# Mutating a nanobody against a Listeria protein

The target was a primase-like DNA-binding domain-containing protein from Listeria.

Target sequence, possibly a single domain: GLGMPKAVEKASSEYKSEMDVITAFIEDCCDVGEKQEVDVKVLYETYREWAKDNGQYLMSNTKFGKELGLKFEKKKTNSRRKYIGVALNKEYFKINMNF

Starting nanobody, numbered sequentially rather than by an antibody scheme: EVQLVESGGGLVQPGGSLRLSCAASGFDFRLYGYAWFRQAPGKEREFVAESSLSFLTDYGASVVGRFTMSRDDSKNTVYLQMNSLRAEDTAVYYCAASENPNLADDYKYWGQGTLVTVSS

Computed backbone of the complex, before any changes:
Amino acid sequence: GLGMPKAVEKASSEYKSEMDVITAFIEDCCDVGEKQEVDVKVLYETYREWAKDNGQYLMSNTKFGKELGLKFEKKKTNSRRKYIGVALNKEYFKINMNF
Amino acid sequence: EVQLVESGGGLVQPGGSLRLSCAASGFDFRLYGYAWFRQAPGKEREFVAESSLSFLTDYGASVVGRFTMSRDDSKNTVYLQMNSLRAEDTAVYYCAASENPNLADDYKYWGQGTLVTVSS
Repeated sequence: GLGMPKAVEKASSEYKSEMDVITAFIEDCCDVGEKQEVDVKVLYETYREWAKDNGQYLMSNTKFGKELGLKFEKKKTNSRRKYIGVALNKEYFKINMNF
Repeated sequence: EVQLVESGGGLVQPGGSLRLSCAASGFDFRLYGYAWFRQAPGKEREFVAESSLSFLTDYGASVVGRFTMSRDDSKNTVYLQMNSLRAEDTAVYYCAASENPNLADDYKYWGQGTLVTVSS
């Protein structure tokens, strides 16, 4: 685009650094699929730990929930609020429990 | 066979402290979510704390700031450190486990409980 001829990738308006962090988190830590579910607090707090461990941008709970809600439906039950379509994968639990 | 065994209950004075343990066996400890519940005589069972990872814990409003849940994956053991105990903390305390560490499901496995009595 015009940004590419006149601007480097840093100045591009289509650069989505915050979405890049969420994408990286999902790729590193999550399974995506229609049967996947996760408690909203579990996912956010795990994202926070992952971001700290990997030097990534730390979003607030509110911003993370807003961005995740654009990708995955939230559902409320009597006891919890859940994202539908995403969950922490079992490999994450195995790797990150060794401490 | 999945087993949860609580220990560490006893008699303690108001303002005192007690640490409960829950030893888990018969499964891959790291692939479960854990919780503590309590039930006083004549009362409904009350949520106390839950955690799927050692750094991620949620607490009931009546105990937040006083109780700390932790886990030691190398020992397959979950702990509940109870500080600043009050008479209303008197109850049988139960350890529970969910097969889904994402905490999306109900708790299926329960221990037999350990009695905590807080009295002068």

Every complex described here was modelled, so the structures and binding outcomes are predictions, not measurements.

1. The nanobody mutation L53→G, in the CDR2 loop, left predicted binding about the same as the starting design's. Leucine had rested against the target's F93 and M97, whereas glycine, which has no side chain, made no lasting contact. That hydrophobic contact seemed dispensable in this setting, and the starting design stayed in place.

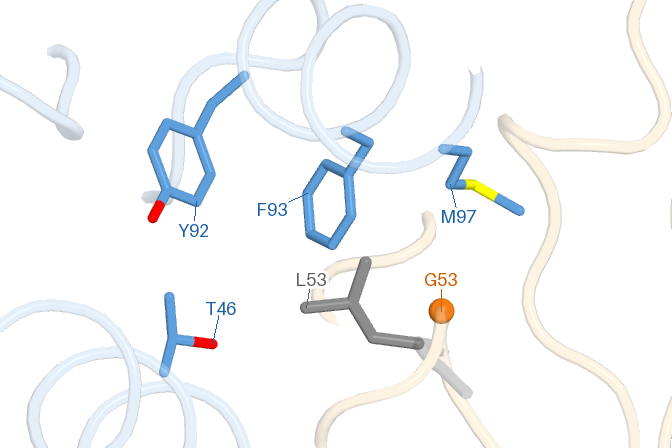
L53→G, with the old side chain in gray, the new residue in orange and the target's T46, Y92, F93 and M97 in blue. In every panel, a dashed line is a polar contact in that particular model; the text counts only contacts that most of the models share.

2. In CDR3, L103→Y made a far poorer predicted binder than the starting design. Leucine had lain against the target's V42, with its backbone hydrogen-bonded to R80. The tyrosine variant could not be placed reliably on the target. Its larger ring may not have fitted, but there were no dependable new contacts to confirm that.

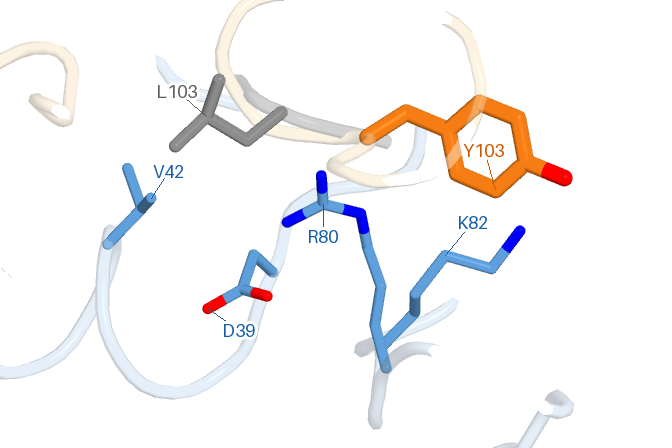
L103→Y laid onto the earlier design's pose, near the target's D39, V42, R80 and K82.

3. One position along, A104→L was a predicted gain. Alanine had touched the target's E37, but leucine took over its neighbor's role, meeting V42 and forming the backbone hydrogen bond to R80. The nanobody's L103 moved to the target's E37, V38 and K82, and its D105 no longer sat near the similarly negative E37. Fuller packing and less repulsion could both have helped. This became the best design so far.

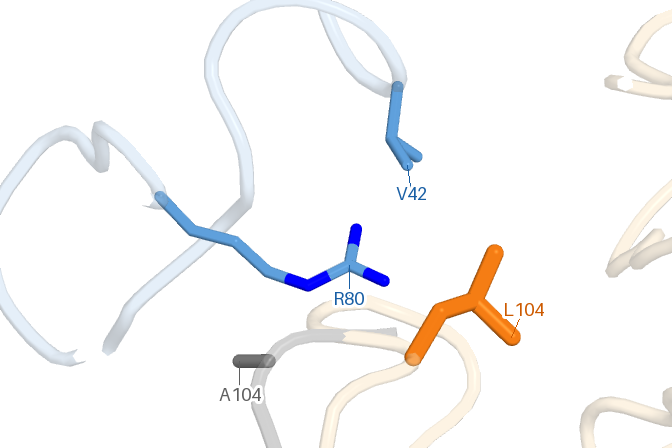
A104→L beside the target's V42 and R80, with the old binder laid onto the new pose.

4. With S54→P added in CDR2, the nanobody was predicted to bind better. Serine had contacted the target's M97 and F99, and proline kept only M97, so the contacts did not explain the gain. Proline restricts the backbone and may have steadied a useful loop shape. P54 was carried forward with L104.

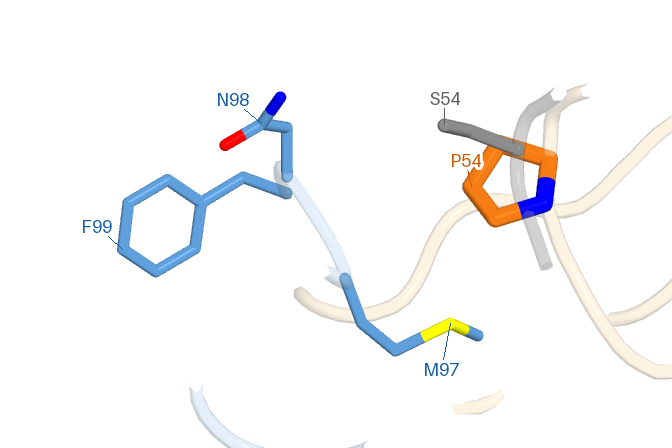
S54→P next to the target's M97, N98 and F99.

5. L53→G, now made alongside P54 and L104, was a predicted loss. Here leucine had nestled against the target's aromatic Y92 and F93. Glycine only grazed F93, and a new contact between the nanobody's P54 and the target's Y92 apparently did not compensate. The same mutation had been neutral in design 1, suggesting that its cost depended on the surrounding residues. Leucine stayed.

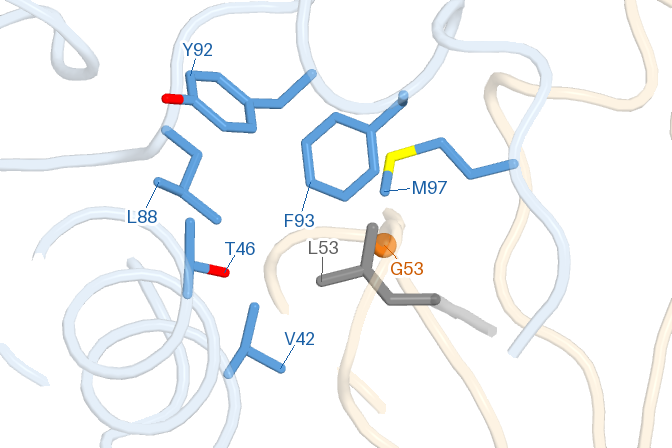
L53→G among target residues including L88, Y92, F93 and M97.

6. Combining L53→A in CDR2 with L103→N and L104→M in CDR3 brought a large predicted loss. Alanine touched the target's M97 instead of Y92 and F93. Asparagine hydrogen-bonded to the target's E37 and K82 but gave up V38, while methionine preserved the backbone bond to R80. The nanobody's D105 gained salt bridges to R80 and K82, although its R30 came near the target's K94, another positive charge. New polar contacts may not have repaid the lost hydrophobic ones, but no single mutation could be blamed, and none was kept.

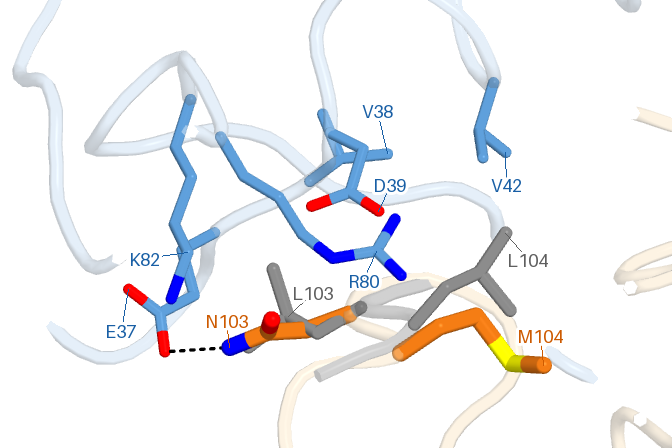
L103→N and L104→M with the target's E37, V38, D39, V42, R80 and K82.

7. The CDR3 mutation D105→A gave a poorer predicted binder than the best design so far. Aspartate had only brushed the target's R80, and alanine sat more firmly against it, so packing did not account for the result. A negative charge near that arginine may have been useful even without a salt bridge. D105 was retained.

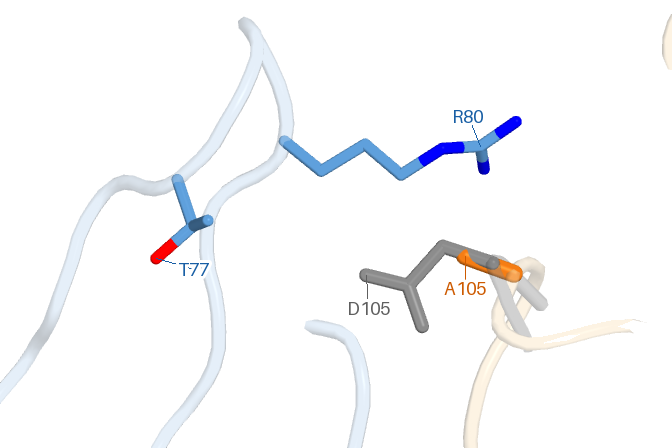
D105→A near the target's T77 and R80.

8. P101→A, also in CDR3, made no real difference to predicted binding. Alanine met the target's F93 as proline had, although the nanobody's L103 lost touch with the target's K82. Either small nonpolar residue seemed adequate here, and the mutation was not adopted.

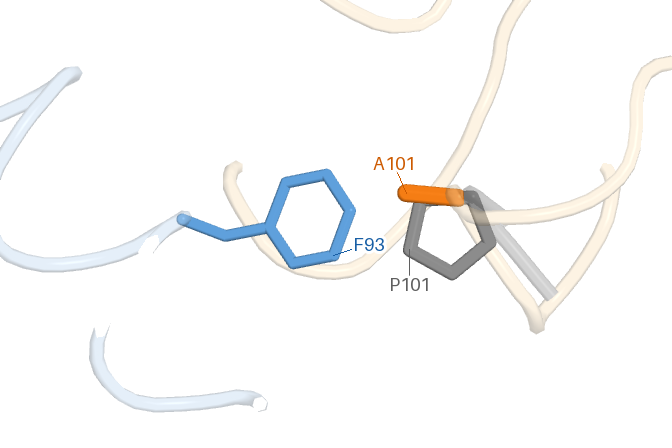
P101→A beside the target's F93.

9. A design carrying L53→G and L56→Y in CDR2 and L104→F in CDR3 was predicted to bind far better. Tyrosine kept leucine's contacts with the target's K41, V42 and E45, while glycine only skimmed Y92 and F93. Phenylalanine leaned on V42, without the backbone bond to R80. Nearby, the nanobody's P54 reached the target's Y92 and I95, and its F55 left E45 and gained a backbone hydrogen bond to Y92. CDR2 appeared to have settled differently, though this design alone could not apportion the credit. All three mutations joined P54 in the best design so far.

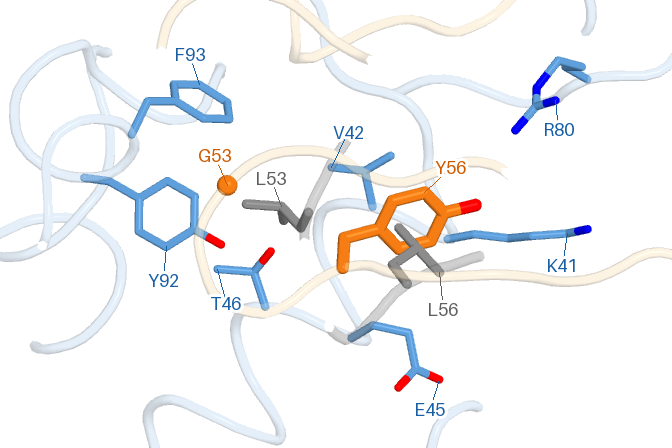
L56→Y and L53→G with target residues including K41, V42, E45, Y92 and F93.

10. The reversal Y56→L, made alone, produced a large predicted loss. Leucine still reached the target's K41 and V42 but not E45. The nanobody's P54 lost I95 and its F55 lost the hydrogen bond to Y92, while CDR3 picked up contacts with the target's D39 and R80. This isolated tyrosine as important in this background, perhaps because its broad ring spanned the helix surface and supported the rest of CDR2. Y56 stayed.

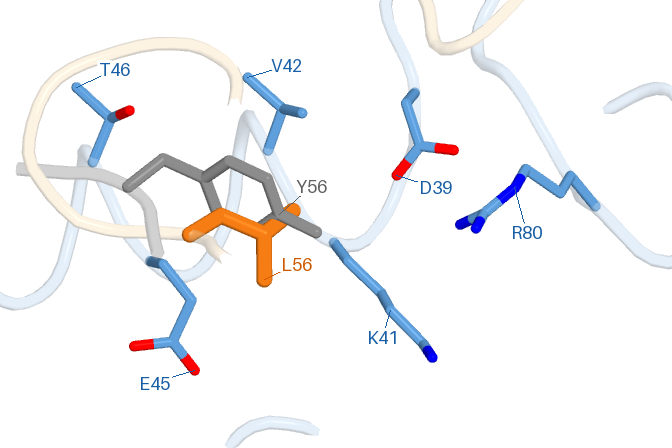
Y56→L near the target's D39, K41, V42, E45, T46 and R80.

11. Together, the CDR2 mutations S52→A, G53→L and Y56→L made a much poorer predicted binder and were discarded. Position 52 remained at the fringe of the interface, L53 regained its hold on the target's Y92 and F93, and L56 lacked tyrosine's contact with K41. The nanobody's P54 traded Y92 and I95 for F99, and its F55 again lost the hydrogen bond. Restoring leucine at 53 did not rescue the removal of tyrosine, at least with A52 present.

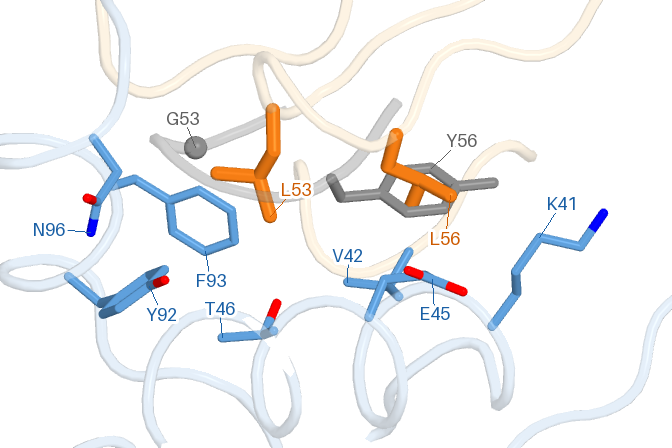
Y56→L and G53→L with target residues including K41, V42, E45, Y92 and F93.

12. With E50→Y in CDR2, the nanobody was predicted to bind far worse. Glutamate had formed a salt bridge with the target's R80, whereas neutral tyrosine merely lay against it. R80 found new partners in the nanobody's Y56 and D58, while P54 lost the target's Y92 and I95 and F55 lost its hydrogen bond. The original charge pair may have helped organize the whole loop's fit. E50 was kept.

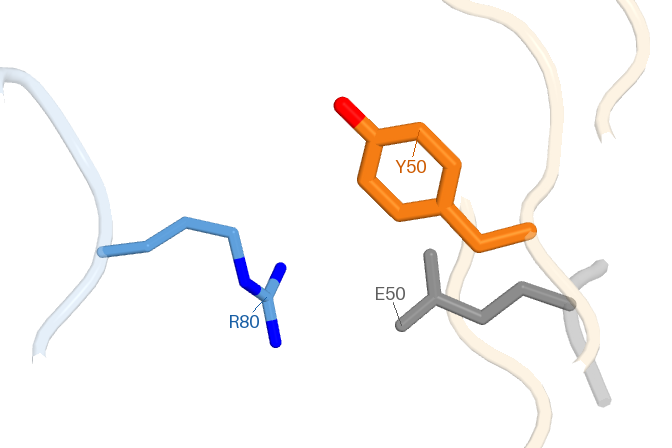
E50→Y beside the target's R80.

13. N102→T in CDR3 was a large predicted loss. Asparagine had fitted among the target's V38, A87, L88 and F93 and hydrogen-bonded to the backbone of L88. Threonine kept the backbone-to-backbone bond with D39 and touched V42, but lost V38, A87 and the L88 bond. The pose shifted, and the nanobody's R30 and L31 parted from the target's K94 and K90, respectively. The shorter, branched side chain probably could not replace the amide as an anchor, and N102 remained.

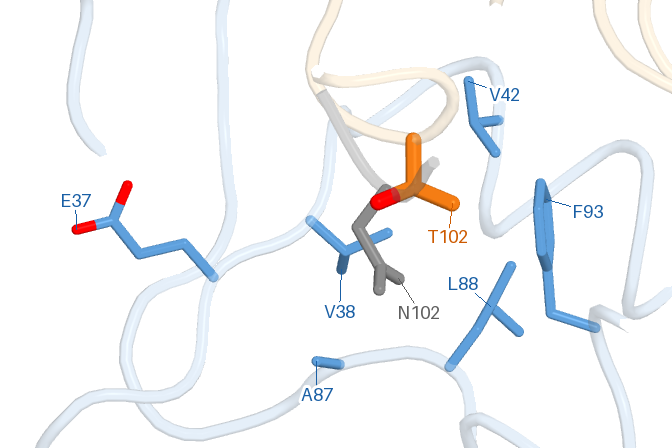
N102→T amid the target's E37, V38, V42, A87, L88 and F93.

14. On its own, S52→A in CDR2 yielded a poorer predicted binder than the best design so far. Serine had made only glancing contact with the target's V42, Y92 and F93. Alanine still brushed Y92 and F93, and the nanobody's F104 gained a backbone hydrogen bond to R80. These small changes offered no clear explanation, though the serine hydroxyl may have helped shape the loop. S52 stayed.

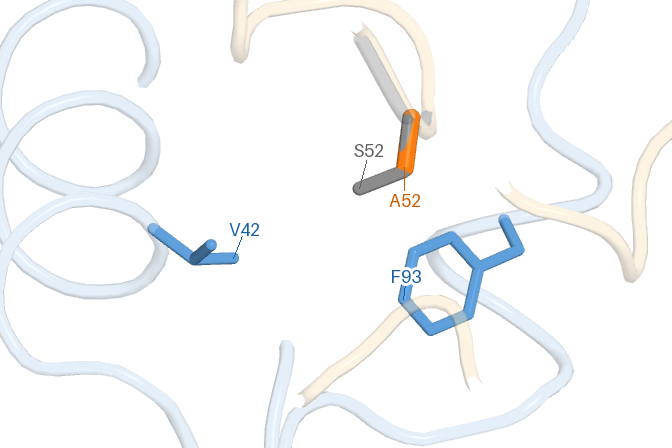
S52→A near the target's V42 and F93.

15. F55→Y in CDR2, with P101→F and L103→K in CDR3, gave a design predicted to bind far worse. Tyrosine kept the target's E49 and reached M97, but lost T46, W50 and Y92, including the hydrogen bond. F101 added the target's L88 and K90 to its F93 contact, and K103 formed a salt bridge with E37 while losing V38. The nanobody's P54 also left Y92 and I95. An extra hydroxyl may have suited the site around position 55 poorly, but the three effects could not be separated. All were dropped.

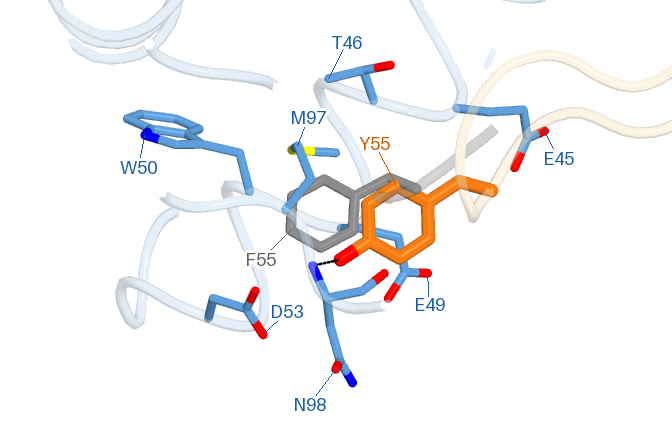
F55→Y with target residues including T46, E49, W50 and M97.

16. The CDR3 mutation F104→A led to a predicted loss and was not kept. Alanine made the backbone hydrogen bond to the target's R80 but lacked phenylalanine's contact with V42. Over in CDR2, P54 lost the target's I95 and F55 lost its bond to Y92. As in design 3, a larger hydrophobic residue outperformed alanine, plausibly by covering V42.

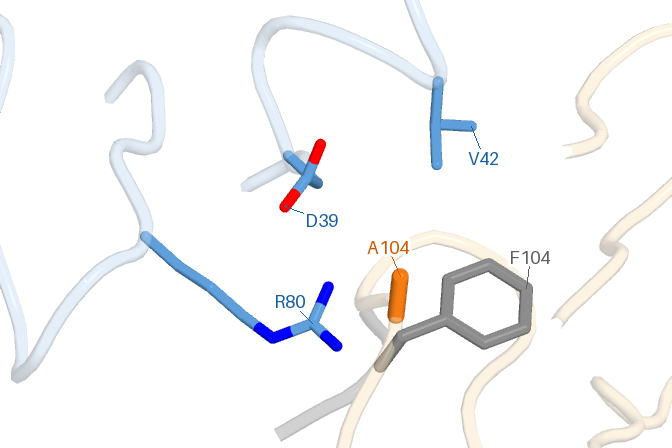
F104→A beside the target's D39, V42 and R80.

The best design overall was design 9, a far better predicted binder than the starting nanobody, with a confidently modelled interface. Relative to the start, it carried L53→G, S54→P, L56→Y and A104→F.

Final sequence: EVQLVESGGGLVQPGGSLRLSCAASGFDFRLYGYAWFRQAPGKEREFVAESSGPFYTDYGASVVGRFTMSRDDSKNTVYLQMNSLRAEDTAVYYCAASENPNLFDDYKYWGQGTLVTVSS

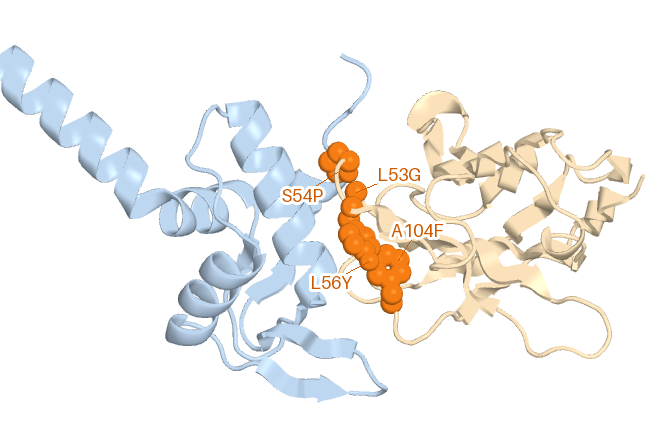
The whole final complex, with the target in pale blue, the binder in pale orange and side chains that differ from the start as orange spheres.

Against this target, the predictions favored an interface carried mainly by CDR2 and CDR3. In CDR2, that meant tyrosine at 56 across the target's K41, V42 and E45, proline at 54 by Y92, I95 and M97, and glutamate at 50 paired with R80. The nanobody's F55 sat against T46, E49, W50 and Y92, and its backbone bond to Y92 disappeared in several poorer designs. Serine was preferred to alanine at 52, while glycine at 53 belonged to the best combination but never helped alone.

In CDR3, the predictions favored asparagine at 102 to bond with the target's L88 backbone, leucine at 103 by E37 and V38, a large hydrophobic residue at 104 over V42, and aspartate rather than alanine at 105. Proline and alanine served about equally at 101. The clearest things to avoid were tyrosine at 50 or 103, threonine at 102 and a return to leucine at 56. Combinations that gained salt bridges while giving up hydrophobic contacts were also predicted to bind far worse.